Nanobody edits against an Enterococcaceae DUF2922 domain-containing protein

Target sequence: MKKLNLNFLNEENKKTTLVPKVASQELTKDEVKDAMMAISALGIFEANGKQLYVTPKSAHYSETIITELF

Starting nanobody, numbered sequentially along the chain: DVQLVESGGGSVQAGGSLRLSCAASGKISNVILMGWFRQAPGKEREGVAAGEVGGDSTYYADSVKGRFTVSLDNAENTVYLQMNSLKPEDTALYYCAALDLSKSNSRNPLGPFYWGQGTQVTVSS

All structures and binding outcomes here were predicted by computation, not measured.

Design 1. The variant with Leu33→Phe in CDR1 and Leu101→Lys in CDR3 was predicted to bind far worse than the starting design. Binder Leu33 had rested on target Phe45, and Leu101 on target Ala23 and Leu27, but the variant could not be placed reliably. A charge in the nonpolar site of Leu101 was a plausible cause, although the edits were not separated. Neither was kept.

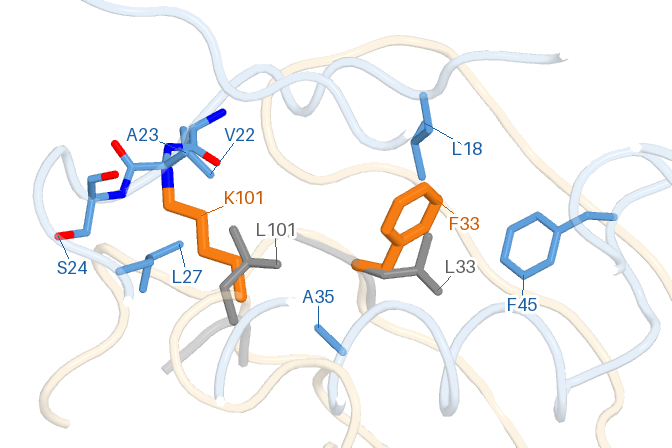
Leu101→Lys and Leu33→Phe overlaid on the earlier pose near target Ala23, Leu27 and Phe45, with old side chains gray, new ones orange and target residues blue. The close-ups each come from a single predicted structure, whose polar contacts are dashed; the text follows the consensus of the predictions, so the two can differ.

Design 2. According to the prediction, Ile32→Phe in CDR1 made the binder no better or worse at holding the target. Isoleucine had touched target Pro20 and Val22, while the ring reached Leu18, Pro20 and Ile39. Binder Val53 took up the Val22 contact, and binder Glu52 hydrogen-bonded to the backbone of target Lys21. The rearrangement brought no net benefit, so Ile32 stayed.

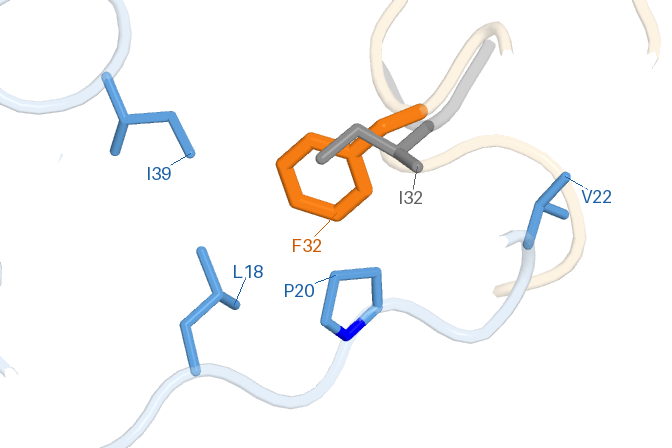
Ile32→Phe with target Leu18, Pro20, Val22 and Ile39.

Design 3. The Ser29→Arg variant, edited in CDR1, was predicted to bind no differently from the best design so far. Serine had only grazed target Val22, and arginine merely brushed Val22, Ala23 and Ser24. The position seemed too peripheral to matter, and the edit was dropped.

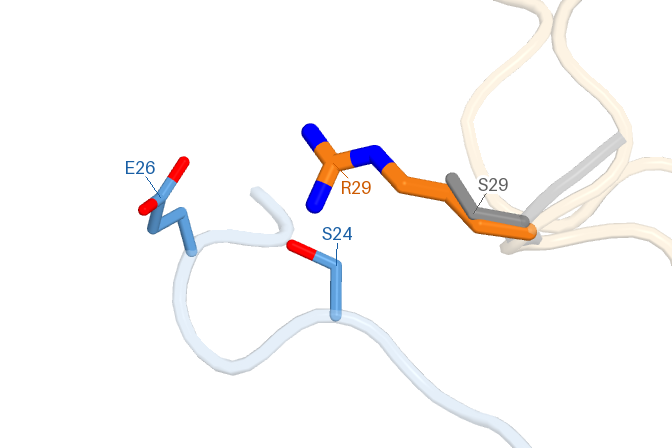
Ser29→Arg with target Ser24 and Glu26.

Design 4. With Ser104→Thr and Asn105→Asp in CDR3, modelled engagement of the target persisted essentially unchanged. Binder Ser104 had packed against target Glu31 and hydrogen-bonded to Asp34; threonine touched both but lacked the bond. Binder residue 105 still bonded to Asp34 through its backbone, which may explain why a different side chain was tolerated. Neither edit was kept.

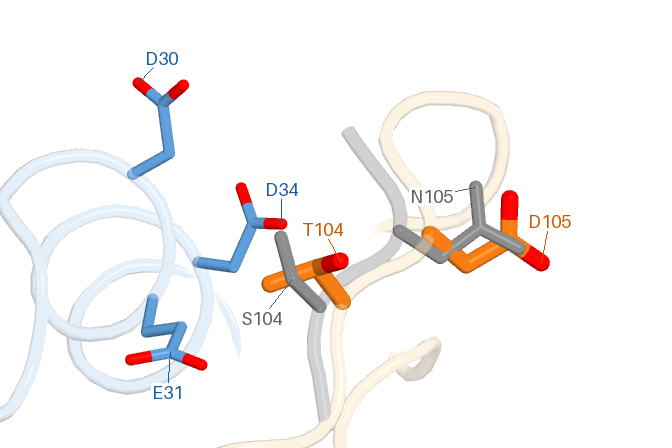
Ser104→Thr and Asn105→Asp with target Asp30, Glu31 and Asp34.

Design 5. The binder with Leu101→Trp and Ser106→Arg in CDR3 was expected to bind less avidly than the best design so far. Leu101 had fitted against target Ala23 and Leu27, whereas Ser106 had hardly reached target Asp34. No dependable pose emerged for the variant. Tryptophan may have been too bulky, but arginine could also have contributed, and both were discarded.

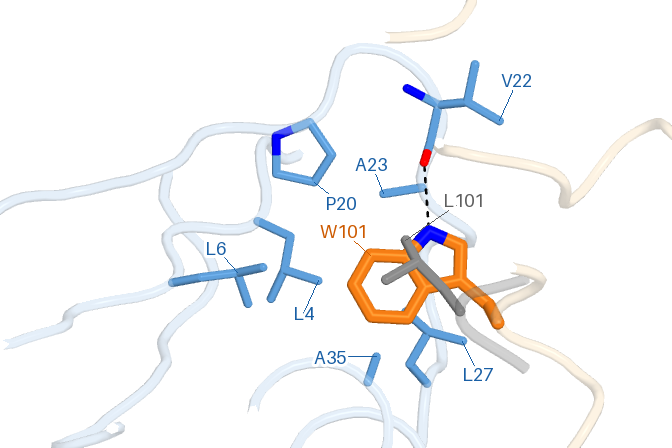
Leu101→Trp with target Leu4, Ala23, Leu27 and Ala35.

Design 6. Ser104→Thr alone was predicted to be affinity-neutral. Again the binder traded its hydrogen bond to target Asp34 for packing on that residue, while staying against Glu31. Either small hydroxyl side chain apparently suited this edge of the target helix. Serine was retained.

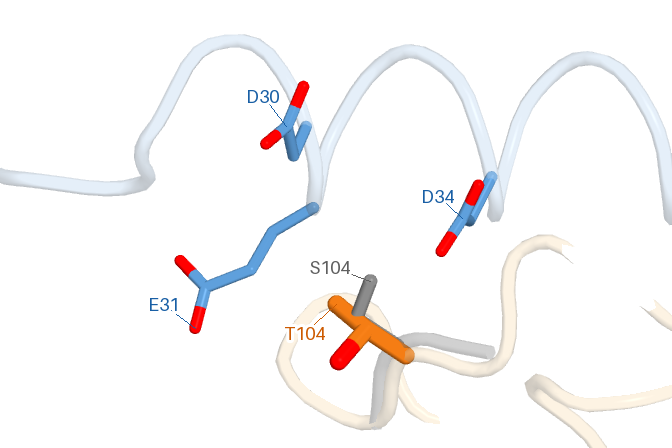
Ser104→Thr with target Asp30, Glu31 and Asp34.

Design 7. For Leu33→Ala, the computed result was a loss in binding relative to the best design so far. Binder Leu33 had packed against target Phe45, and with alanine the complex had no trustworthy pose. This single edit suggested that the position needed a sizeable hydrophobic side chain. It was not kept.

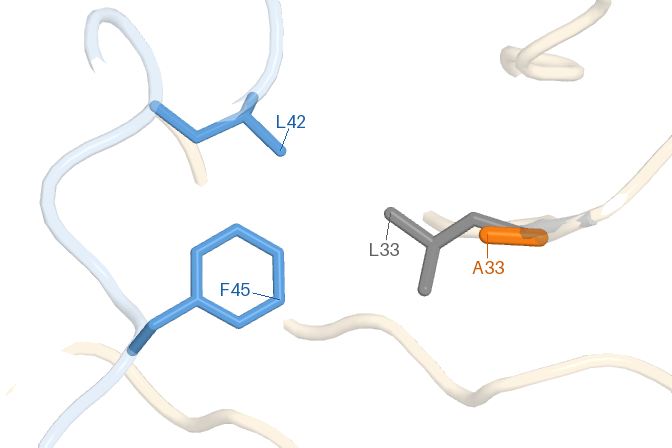
Leu33→Ala overlaid on the earlier pose, with target Leu42 and Phe45.

Design 8. According to the prediction, Leu101→Ile made the binder better at holding the target. The side chain stayed on target Leu27 but exchanged Ala23 for Ala35. Binder Ser29 gained a backbone-to-backbone hydrogen bond with target Ala23, binder Glu52 moved from target Lys21 to Leu18, and binder Tyr59 reached target Tyr53, while binder Asn30 stopped packing on target Ser24. A different branching pattern seemed to have reseated the loops while keeping the site nonpolar. This became the best design so far.

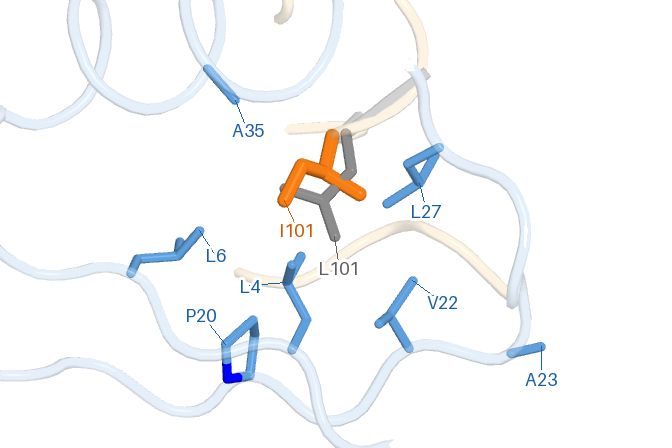
Leu101→Ile with target Ala23, Leu27 and Ala35.

Design 9. The variant with Ala50→Ile in CDR2 plus Ile101→Leu and Ser102→Lys in CDR3 was predicted to bind better than the best design so far. Binder Ala50 had scarcely touched target Ile44, whereas isoleucine packed on Ile44 and Phe45. Lys102 turned serine's faint contacts with target Leu27 and Glu31 into real packing and formed a salt bridge to Glu31. The restored Leu101 lay on target Leu4, Ala23 and Leu27, and the contacts that binder Ser29, Glu52 and Tyr59 had just gained disappeared. Added hydrophobic cover and charge pairing were both plausible contributors, but no edit could be credited alone. All three were carried forward.

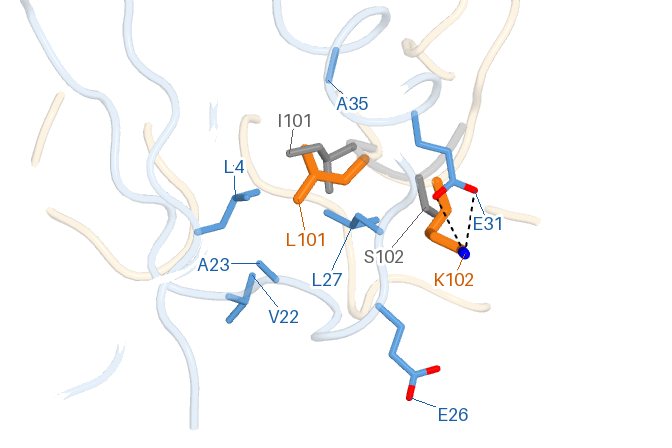
Ile101→Leu and Ser102→Lys with target Leu4, Ala23, Leu27 and Glu31.

Design 10. Predicted engagement of the target stayed about level with Val53→Trp in CDR2. Both side chains only skimmed target Lys21, so the extra bulk apparently found nothing to pack against. Valine remained.

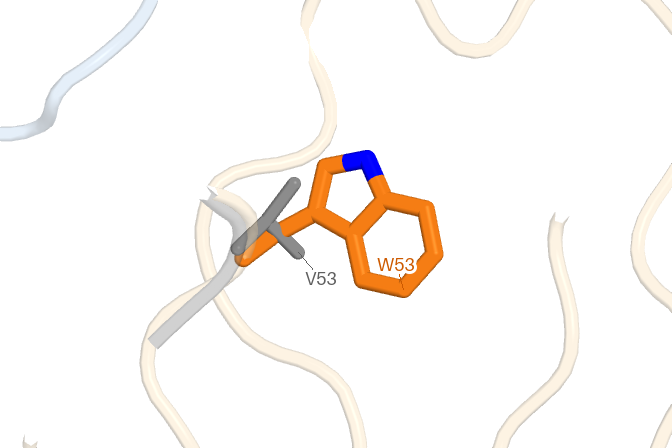
Val53→Trp, with no target residue near enough to be drawn.

Design 11. The binder with Gly55→Arg in CDR2 was expected to bind more avidly than the best design so far. Glycine had been only marginally in contact with target Lys21. Arginine packed along that residue and hydrogen-bonded to the backbone of target Val19. Its reach and hydrogen-bond donors probably suited this loop, despite the positive charge of the lysine. The edit was carried forward.

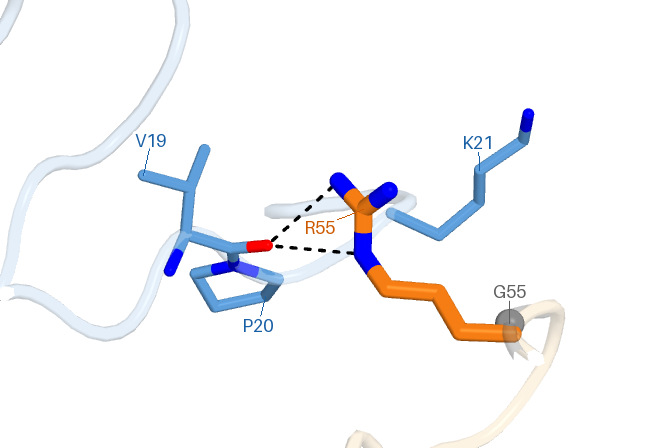
Gly55→Arg with target Val19, Pro20 and Lys21.

Design 12. Together, Asn30→Tyr, Val53→Tyr and Ser104→Lys caused a large reduction in predicted affinity. Binder Tyr30 touched target Ser24 without asparagine's hydrogen bond to its backbone, and Tyr53 remained as marginal as valine. Lys104 made no lasting contact, even though serine's partners, target Glu31 and Asp34, were acidic. Binder Asn105, Leu101 and Pro112 also lost their holds on target Asp34, Leu4 and Ala35, respectively. CDR3 appeared to have loosened, though the responsible edit was not isolated. None was kept.

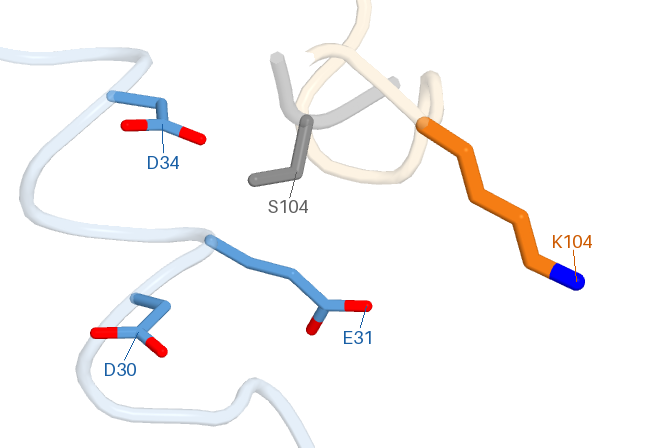
Ser104→Lys with target Asp30, Glu31 and Asp34.

Design 13. For Pro112→Gln in CDR3, computed binding was on a par with the best design so far. Glutamine covered the same target residues as proline: Asp34, Ala35 and Ala38. Binder Pro109 gained target Ala38 and Ala41, perhaps offsetting the departure of binder Leu99 from target Ile39 and of binder Phe113 from Ala38. Pro112 was retained.

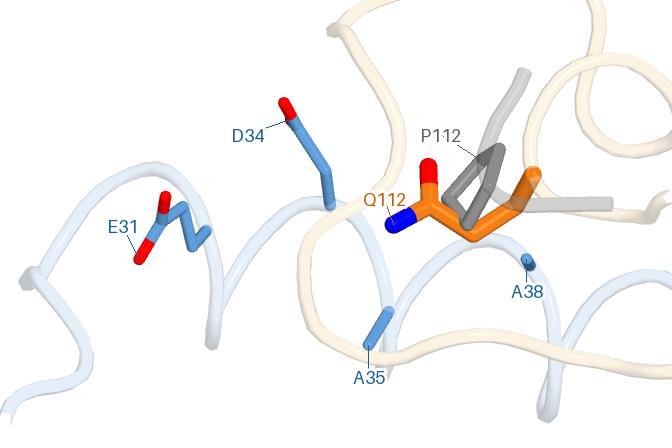
Pro112→Gln with target Asp34, Ala35 and Ala38.

Design 14. According to the prediction, Phe113→Glu in CDR3 made the binder worse at holding the target. The ring had covered target Ala38 and Leu42, but glutamate found no stable partner. Binder Ser104 also left target Glu31, and both it and Asn105 lost their bonds to target Asp34. A charge facing this hydrophobic helix surface probably unsettled the wider loop. The edit was discarded.

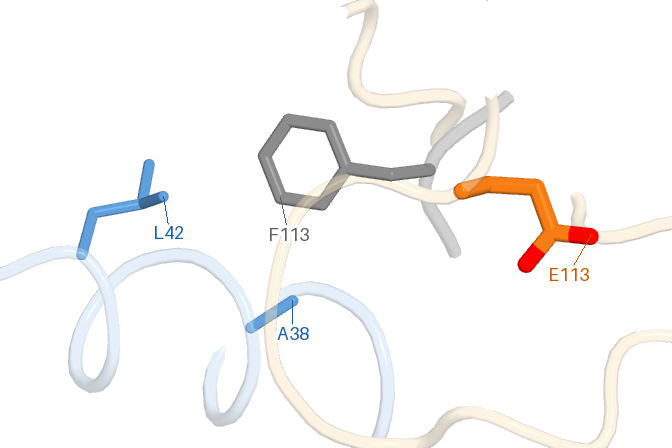
Phe113→Glu with target Ala38 and Leu42.

Design 15. The variant with Tyr59→Ala in CDR2 and Ser104→Pro was predicted to bind far worse than the best design so far. Binder Tyr59 had packed on target Phe45, and alanine still touched Phe45 as well as Ile44. Proline, lacking a hydroxyl, gave up serine's contacts with target Glu31 and Asp34. Binder Asn105 replaced its backbone bond to Asp34 with another hydrogen bond and packing, while binder Leu33 lost target Ile39 and Leu101 lost target Leu4. A distorted CDR3 or the missing aromatic ring could each have been responsible. Neither edit was kept.

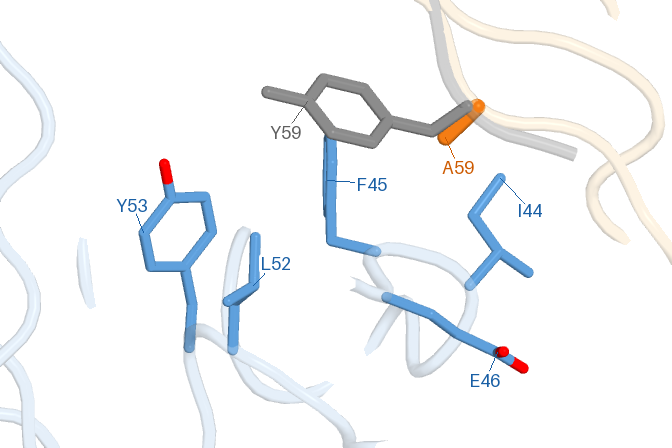
Tyr59→Ala with target Ile44, Phe45 and Leu52.

Design 16. With Leu33→Phe and Phe113→Ile, modelled engagement of the target intensified. Binder Phe33 kept the contacts that leucine by then made with target Ile39 and Phe45, and added Leu18. Ile113 held target Leu42 but released Ala38, which binder Leu99 picked up, and binder Leu110 also reached Leu42. Binder Arg55 came close to the like charge of target Lys21. Better hydrophobic packing likely outweighed this, though the edits were not tested singly. The result also pointed to Lys101 as the likelier problem in design 1, albeit on a different background. Both edits were kept.

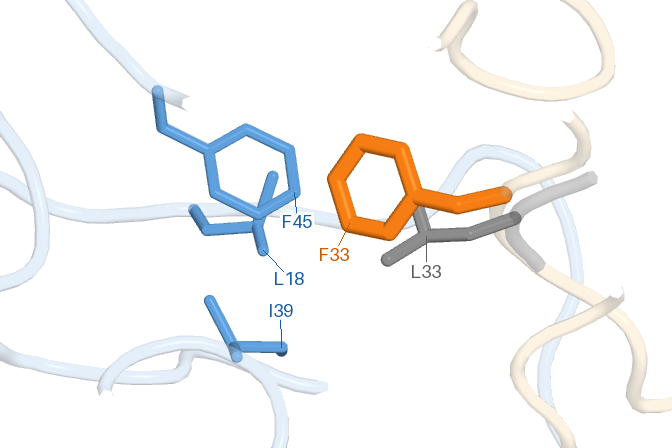
Leu33→Phe with target Leu18, Ile39 and Phe45.

Design 16 was the best overall, with a confidently modelled interface and far better predicted binding than the start. It carried Leu33→Phe, Ala50→Ile, Gly55→Arg, Ser102→Lys and Phe113→Ile.

Final sequence: DVQLVESGGGSVQAGGSLRLSCAASGKISNVIFMGWFRQAPGKEREGVAIGEVGRDSTYYADSVKGRFTVSLDNAENTVYLQMNSLKPEDTALYYCAALDLKKSNSRNPLGPIYWGQGTQVTVSS

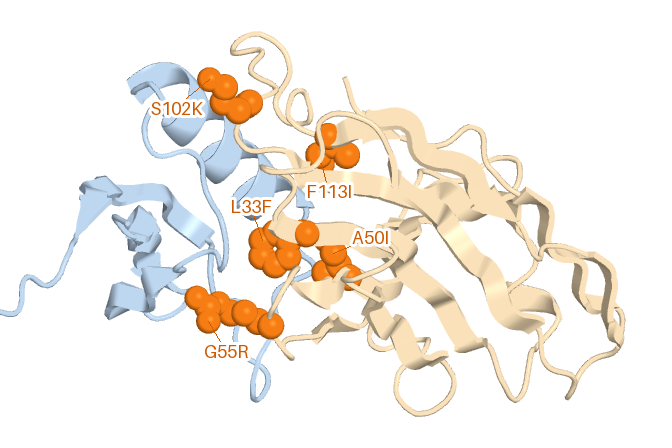
The whole final complex, with the target pale blue, the binder pale orange and side chains that differ from the start as orange spheres.

Against this target, the predictions favored broad hydrophobic cover with polar anchors at its edges. Target Leu18, Ile39, Ile44 and Phe45 were best met by a large nonpolar residue at binder position 33, supported by Ile50 and Tyr59. Target Ala38 and Leu42 called for nonpolar partners, supplied by binder Phe37, Leu99, Leu110 and isoleucine or phenylalanine at 113. The site around target Leu27 suited leucine or isoleucine at binder position 101.

The favored polar arrangement paired binder Lys102 with target Glu31, and placed serine or threonine at binder position 104 and the backbone of 105 against target Asp34. Binder Arg55 and Asn30 bonded to the backbone of target Val19 and Ser24, respectively, and framework Lys65 formed a salt bridge with target Glu46.

The predictions argued against alanine at binder position 33 and glutamate at 113. Lysine or tryptophan at 101 and lysine or proline at 104 also looked best avoided, although these appeared only alongside other edits. Extra bulk at binder positions 29, 32 and 53 brought no predicted benefit.